Reading a nanobody's interface with a yippee-like protein

The target is Protein yippee-like from Eumetazoa, possibly just one domain of it: MGVVFLEHPNGPRYYCCKTCHSTPLTNRSEIMSTRFQGATGRAYLFRSCINVRLLKAETRMMITGRHKVRDVVCKLCSVKLGWWYEFATEEDQRYKEGHFILERDLIEEQTGLVESSDTSVDQNDQYM

The starting binder is a 113-residue nanobody: QVQLQESGGGLVQPGGSLRLSCAASGTIVRLNNMGWYRQAPGKERELVASIFSSGLTDYAESVEGRFTISRDNVKNTLYLQMNSLKPEDTAMYYCRDYDSYSWGQGTQVTVSS

The site is a sheet surface on the target bearing L54, W84 and F100, bordered by charged residues such as R47, R70 and E97. The binder meets it with framework residue L47 and two loops, CDR2 and CDR3. Numbering runs sequentially along each chain, not by an antibody scheme.

All structures and binding outcomes here are computed, not measured. Each variant carries substitutions in the binder and is compared with the parent, the best design so far.

Problem: Does R96S/Y98F/D99W leave the binder binding better or worse than the parent?

Solution: Far worse, by prediction. In the parent's CDR3, R96 and D99 form salt bridges with the target's E97 and R47, while Y98 lies against its W84 and G98. The variant gives up both charges and cannot be placed reliably. Lost charge pairing is a plausible cause, and the parent stays.

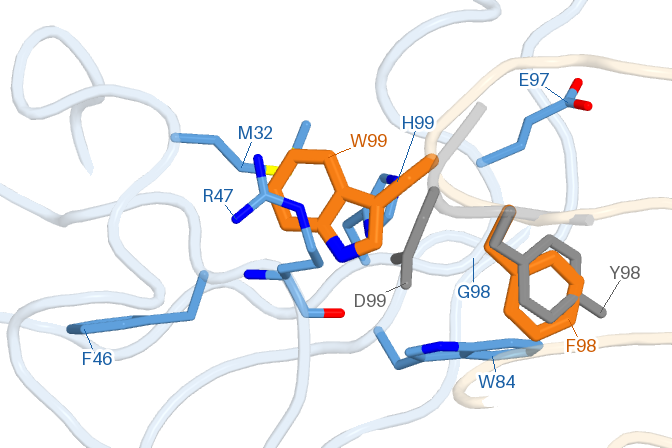
Y98F and D99W, overlaid on the earlier pose near the target's R47, W84 and E97, with old side chains gray, new ones orange and target residues blue. In every panel, a dashed line is a polar contact in that particular model; the text counts only contacts that most of the models share.

Problem: Does S54N/D58S/Y98F make a better or a worse binder?

Solution: A worse binder, the prediction says. In CDR2, S54 touches the target's I50 and D58 pairs with its R70; in CDR3, Y98F removes a hydroxyl. No dependable complex emerges, so the contacts cannot identify the culprit. The parent stays.

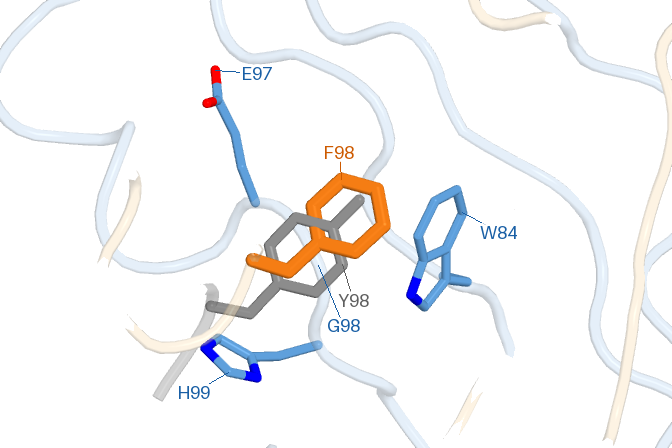
Y98F beside the target's W84, E97, G98 and H99.

Problem: If we introduce D58S/Y101R, what happens to binding?

Solution: Predicted binding increases. S58 gives up the salt bridge and only grazes the target's L54 and R70, while R101 in CDR3 rests against the target's Y95, as the tyrosine did. The binder shifts, and its framework E44 gains a salt bridge with the target's R66. The new seating may outweigh the lost pair, though neither substitution can claim the credit alone. This variant becomes the parent.

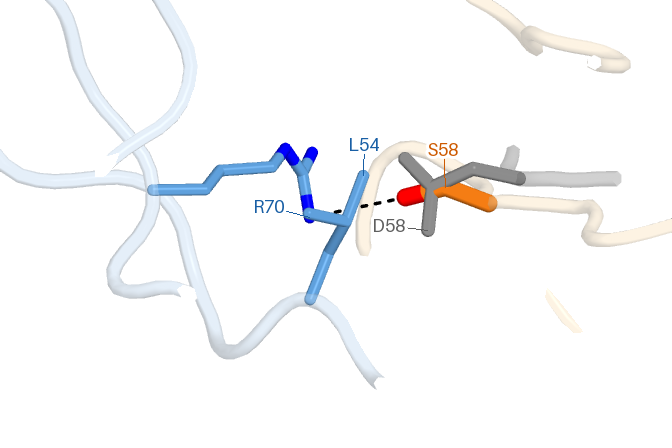
D58S beside the target's L54 and R70.

Problem: Does D99Y/R101H help or hurt?

Solution: It is predicted to hurt. Y99 still touches the target's R47, and H101 keeps the target's Y95 while adding a hydrogen bond to its H99. However, the binder's R96 no longer lies snugly against the target's E97. That loosening, or the removal of an acid near the target's R47, may outweigh the new bond. We keep the parent.

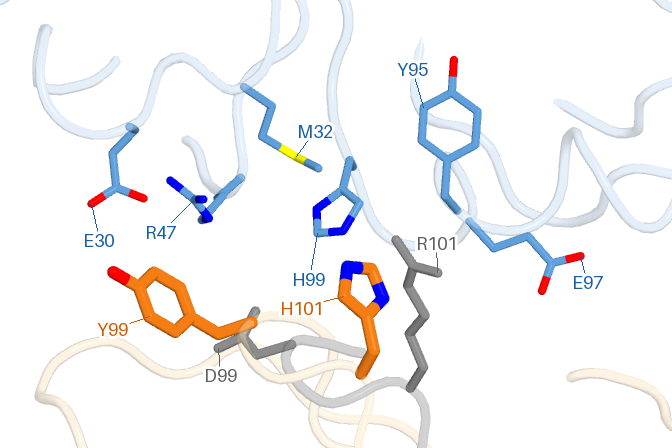
D99Y and R101H near the target's R47, Y95, E97 and H99.

Problem: Is binding better or worse with L56I/Y98R?

Solution: Far worse, as modelled. The parent's L56 in CDR2 leans on the target's L54, and Y98 covers its W84 and G98. The variant has no reliable placement. A flexible, charged arginine may be a poor replacement for that ring, although the reshaped side chain at 56 could contribute. The parent stays.

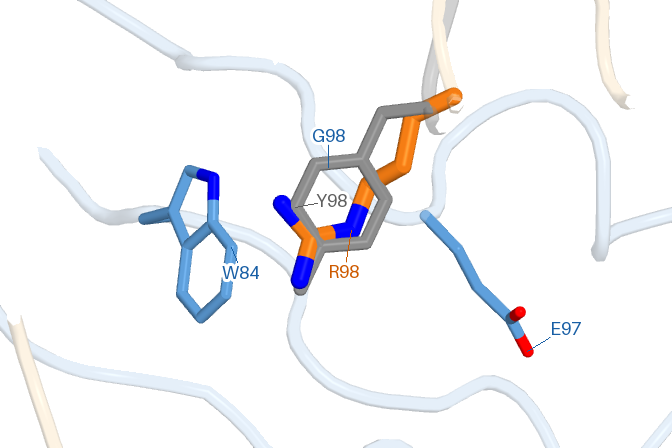
Y98R beside the target's W84, E97 and G98.

Problem: Would F52L/D99R/R101G give a better or a worse binder?

Solution: A much worse one is predicted. F52 in CDR2 sits among the target's L54, W84 and F100, and leucine offers less surface there. D99R puts a positive charge where the target's R47 lies, and R101G removes the side chain meeting its Y95. Any of these could explain why no convincing complex forms. The variant is dropped.

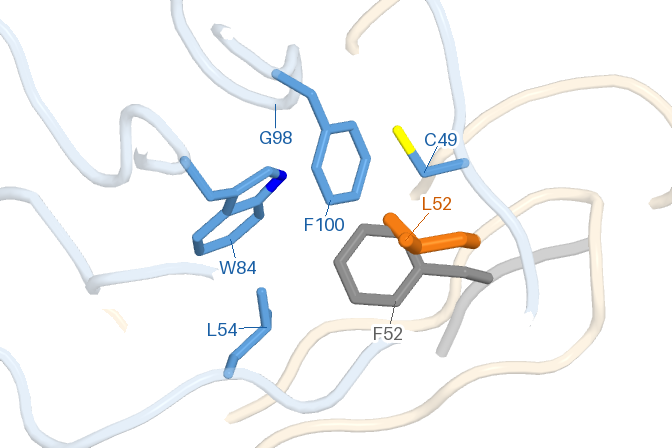
F52L among the target's L54, W84 and F100.

Problem: Suppose we make F52Y/S53M/L56G in CDR2. What happens to binding?

Solution: Computed binding increases greatly. Y52 keeps a ring against the target's F100 and adds hydrogen bonds to its W84 and the backbone of its G98. M53 loses serine's bond to the target's S48 and finds no steady partner, while G56 lets go of the target's L54.

The binder shifts, so that its E44 pairs with the target's K68 and its L47 bonds through the backbone to the target's E86. Tyrosine's ability to both pack and hydrogen-bond is an attractive explanation, but glycine may also free the loop. All three substitutions carry forward.

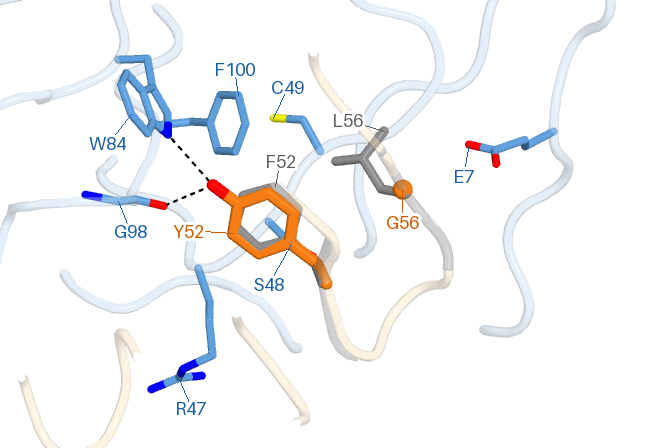
F52Y and L56G near the target's E7, W84, G98 and F100, with the old binder overlaid on the new pose.

Problem: Does R96N/R101K help or hurt?

Solution: It hurts badly in the prediction. N96 loses the salt bridge to the target's E97, and K101 leaves the target's Y95 to brush its H99. The binder adopts a different pose, suggesting that one or both arginines help hold CDR3 in place. The parent stays.

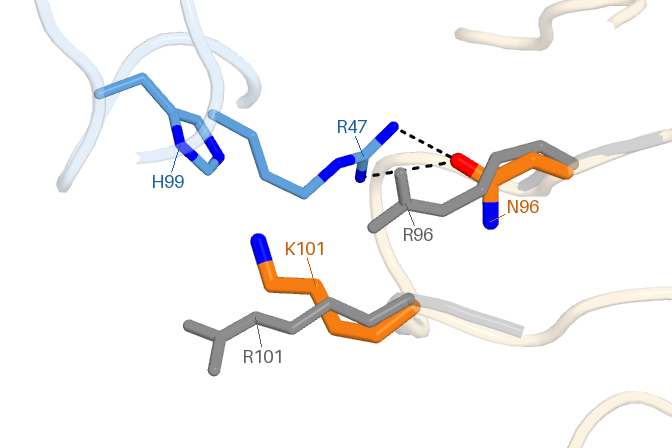
R96N and R101K near the target's R47 and H99, with the old binder overlaid on the new pose.

Problem: Does N33Y/Y52R/Y59N leave binding better or worse than the parent's?

Solution: Far worse, by computation. N33 in CDR1 lies against the target's R47, Y52 is closely engaged around its F100, and Y59 in CDR2 only skims its L54. The variant's position is uncertain. Losing the ring at 52 is a likely cost, and added bulk at 33 may be another. We keep the parent.

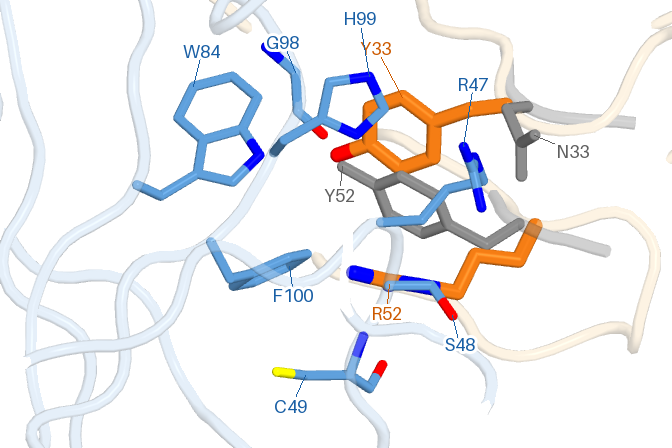
N33Y and Y52R, overlaid on the earlier pose near the target's R47, W84 and F100.

Problem: Does M53S/G55V make a better or a worse binder?

Solution: A better binder, as predicted. Where methionine had no steady contact, the restored S53 hydrogen-bonds to the target's E7 and touches its I50. V55 presses against that same E7, which glycine hardly reached.

The pose shifts again. The binder's N33 now bonds to the backbone of the target's R47 and G98, while the E44 salt bridge to the target's K68 and the L47 backbone bond are lost. A closer fit of CDR2 around the target's E7 probably repays those losses. This is the new parent.

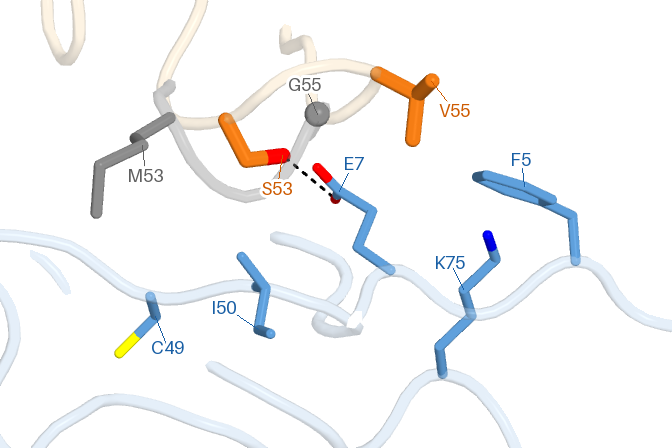
M53S and G55V near the target's F5, E7 and I50, with the old binder overlaid on the new pose.

Problem: If we introduce V55L/Y59N/Y98E, what happens to binding?

Solution: Predicted binding falls sharply. L55 actually gains contact with the target's F5 and a backbone bond to its E7, and position 59 remains marginal. But E98 keeps only the target's G98, losing tyrosine's contact with its W84 and E97. Replacing a ring with an acid near another acid seems the likeliest cost. The parent stays.

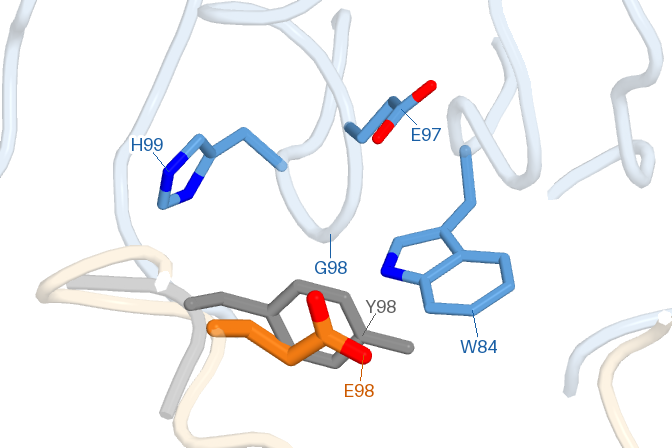
Y98E beside the target's W84, E97 and G98.

Problem: Does S54K/G56R help or hurt?

Solution: It is expected to hurt greatly. S54 hydrogen-bonds to the target's E7 through both backbone and side chain, whereas K54 makes no lasting contact, despite its complementary charge. R56 lands near the target's K75, a like charge. The binder's N33, Y52 and S53 also lose hydrogen bonds, and new framework contacts apparently fail to compensate. The variant is dropped.

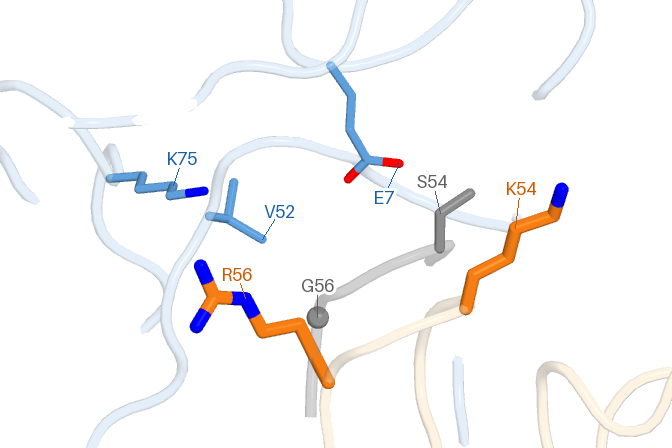
S54K and G56R near the target's E7, V52 and K75.

Problem: Is binding better or worse with Y52R/R101Q?

Solution: Far worse, in the model. In this parent, Y52 nestles against the target's V52, L54 and F100 and bonds to the backbone of the target's V52, while R101 meets its Y95. The variant cannot be docked with confidence. Arginine probably suits that nonpolar patch poorly, though R101Q may share the blame. The parent stays.

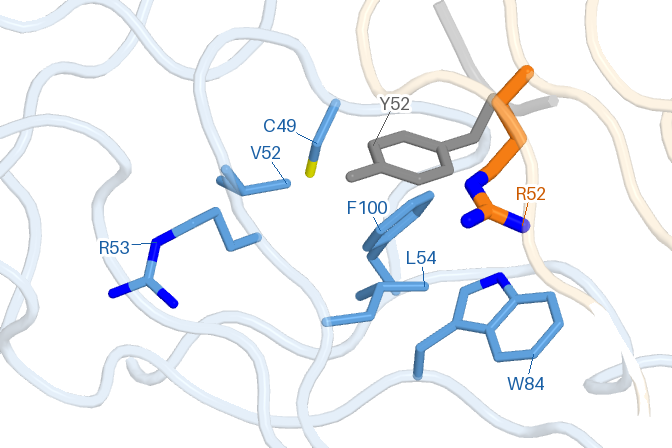
Y52R among the target's V52, L54, W84 and F100.

Problem: Would S58D/R101Y give a better or a worse binder?

Solution: A far worse binder, by prediction. These substitutions restore two starting residues. D58 turns serine's hydrogen bond to the target's R70 into a salt bridge and still touches its L54, while Y101 still meets its Y95. The contacts do not explain the drop, but the result agrees with the earlier preference for S58 and R101 together. We keep that pair.

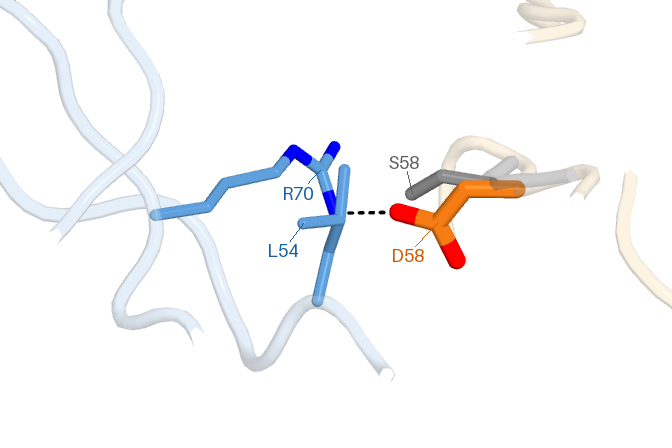
S58D beside the target's L54 and R70.

Problem: Suppose we make N33Y/Y52H/R101M. What happens to binding?

Solution: Computed binding decreases steeply. Y33 lacks the small amide suited to bonding with the backbone of the target's R47 and G98, H52 offers a smaller, more polar ring, and M101 removes the charge beside the target's Y95. With no trustworthy structure, these possible costs cannot be separated. The parent stays.

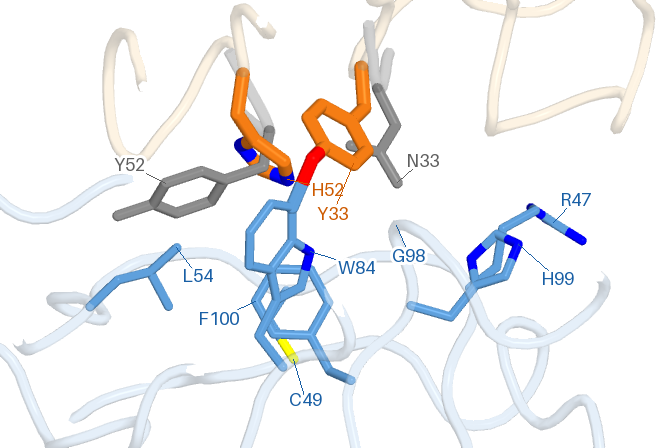
N33Y and Y52H near the target's R47, L54, G98 and F100.

Problem: Does Y52M/S53M/R96N help or hurt?

Solution: It hurts severely, as modelled. M52 touches the target's W84 and G98 instead of its V52, L54 and F100. M53 loses the bond to the target's E7, and N96 loses the salt bridge to its E97. The binder shifts and gains framework contacts, but N33 loses its hydrogen bonds. All three loops appear to loosen, and the variant is dropped.

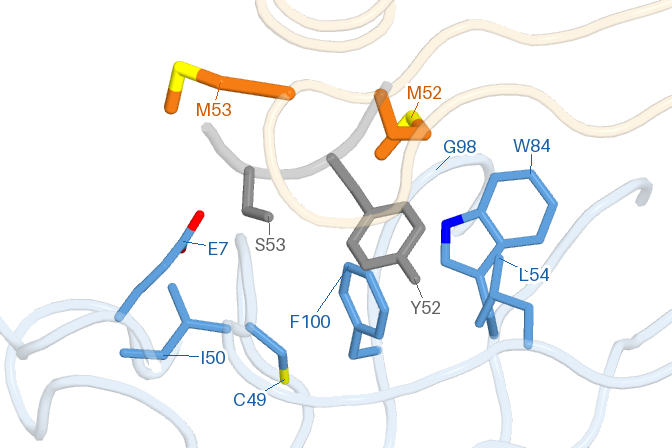
Y52M and S53M near the target's E7, I50, W84 and F100.

Problem: Does N33D/Y98W leave binding better or worse than the parent's?

Solution: Far worse, the prediction says, with no reliable pose. Aspartate at 33 cannot donate side-chain hydrogen bonds to the target's backbone as asparagine can. Tryptophan at 98 remains aromatic but may be too large beside the target's W84 and G98. The parent stays.

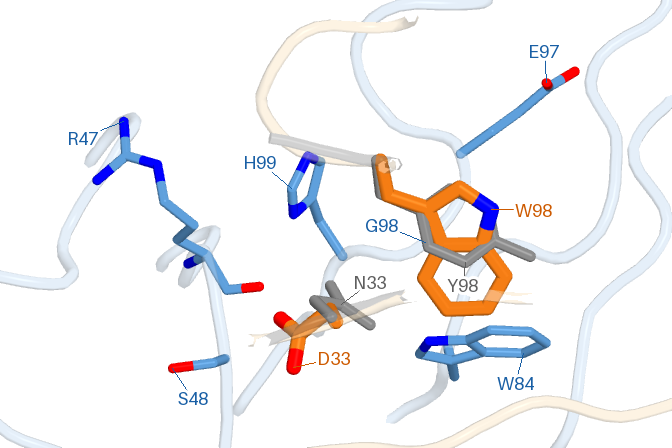
N33D and Y98W, overlaid on the earlier pose near the target's R47, W84 and G98.

Problem: Does Y52L/S53N/V55E make a better or a worse binder?

Solution: A much worse binder is predicted. L52 lacks tyrosine's ring and hydroxyl, N53 enlarges the serine that bonds to the target's E7, and E55 puts an acid where valine touches that same glutamate. No settled complex emerges, so poorer fit and repulsion remain inferences. The parent stays.

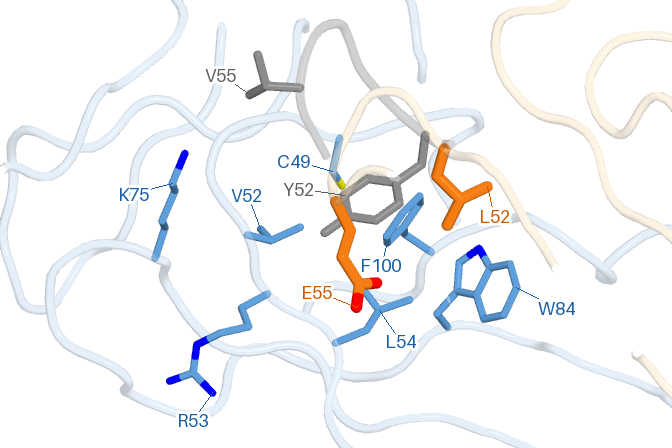
Y52L and V55E near the target's V52, L54, K75 and F100.

The best design overall carries F52Y/G55V/L56G/D58S/Y101R. Its interface is confidently modelled, and it is predicted to bind far better than the start.

Its sequence is: QVQLQESGGGLVQPGGSLRLSCAASGTIVRLNNMGWYRQAPGKERELVASIYSSVGTSYAESVEGRFTISRDNVKNTLYLQMNSLKPEDTAMYYCRDYDSRSWGQGTQVTVSS

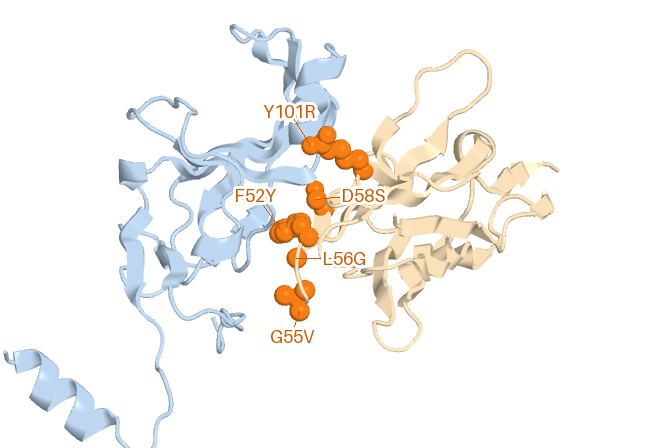
The final complex, with the target pale blue, the binder pale orange and the side chains that differ from the start as orange spheres.

What does this target want? Since substitutions always came in groups, the lessons for single positions are inferences. The predictions favor tyrosine at binder position 52, against the target's V52, L54 and F100, and at 98, against its W84, E97 and G98. Framework L47 adds nonpolar contact with the target's W84.

Around that core, they favor compact side chains: N33 bonding to the target's backbone, S53 and S54 bonding to its E7, V55 resting on that glutamate, glycine at 56, and S58 bonding to the target's R70. In CDR3, they favor R96 paired with the target's E97, D99 beside its R47, and R101 against its Y95.

The predictions argue against giving up either tyrosine, removing the charge at 96, crowding position 33, or bringing like charges together near the target's E7, R47, K75 or E97. They also caution against trusting an extra salt bridge or hydrogen bond on its own, since variants that gained one often fared worse.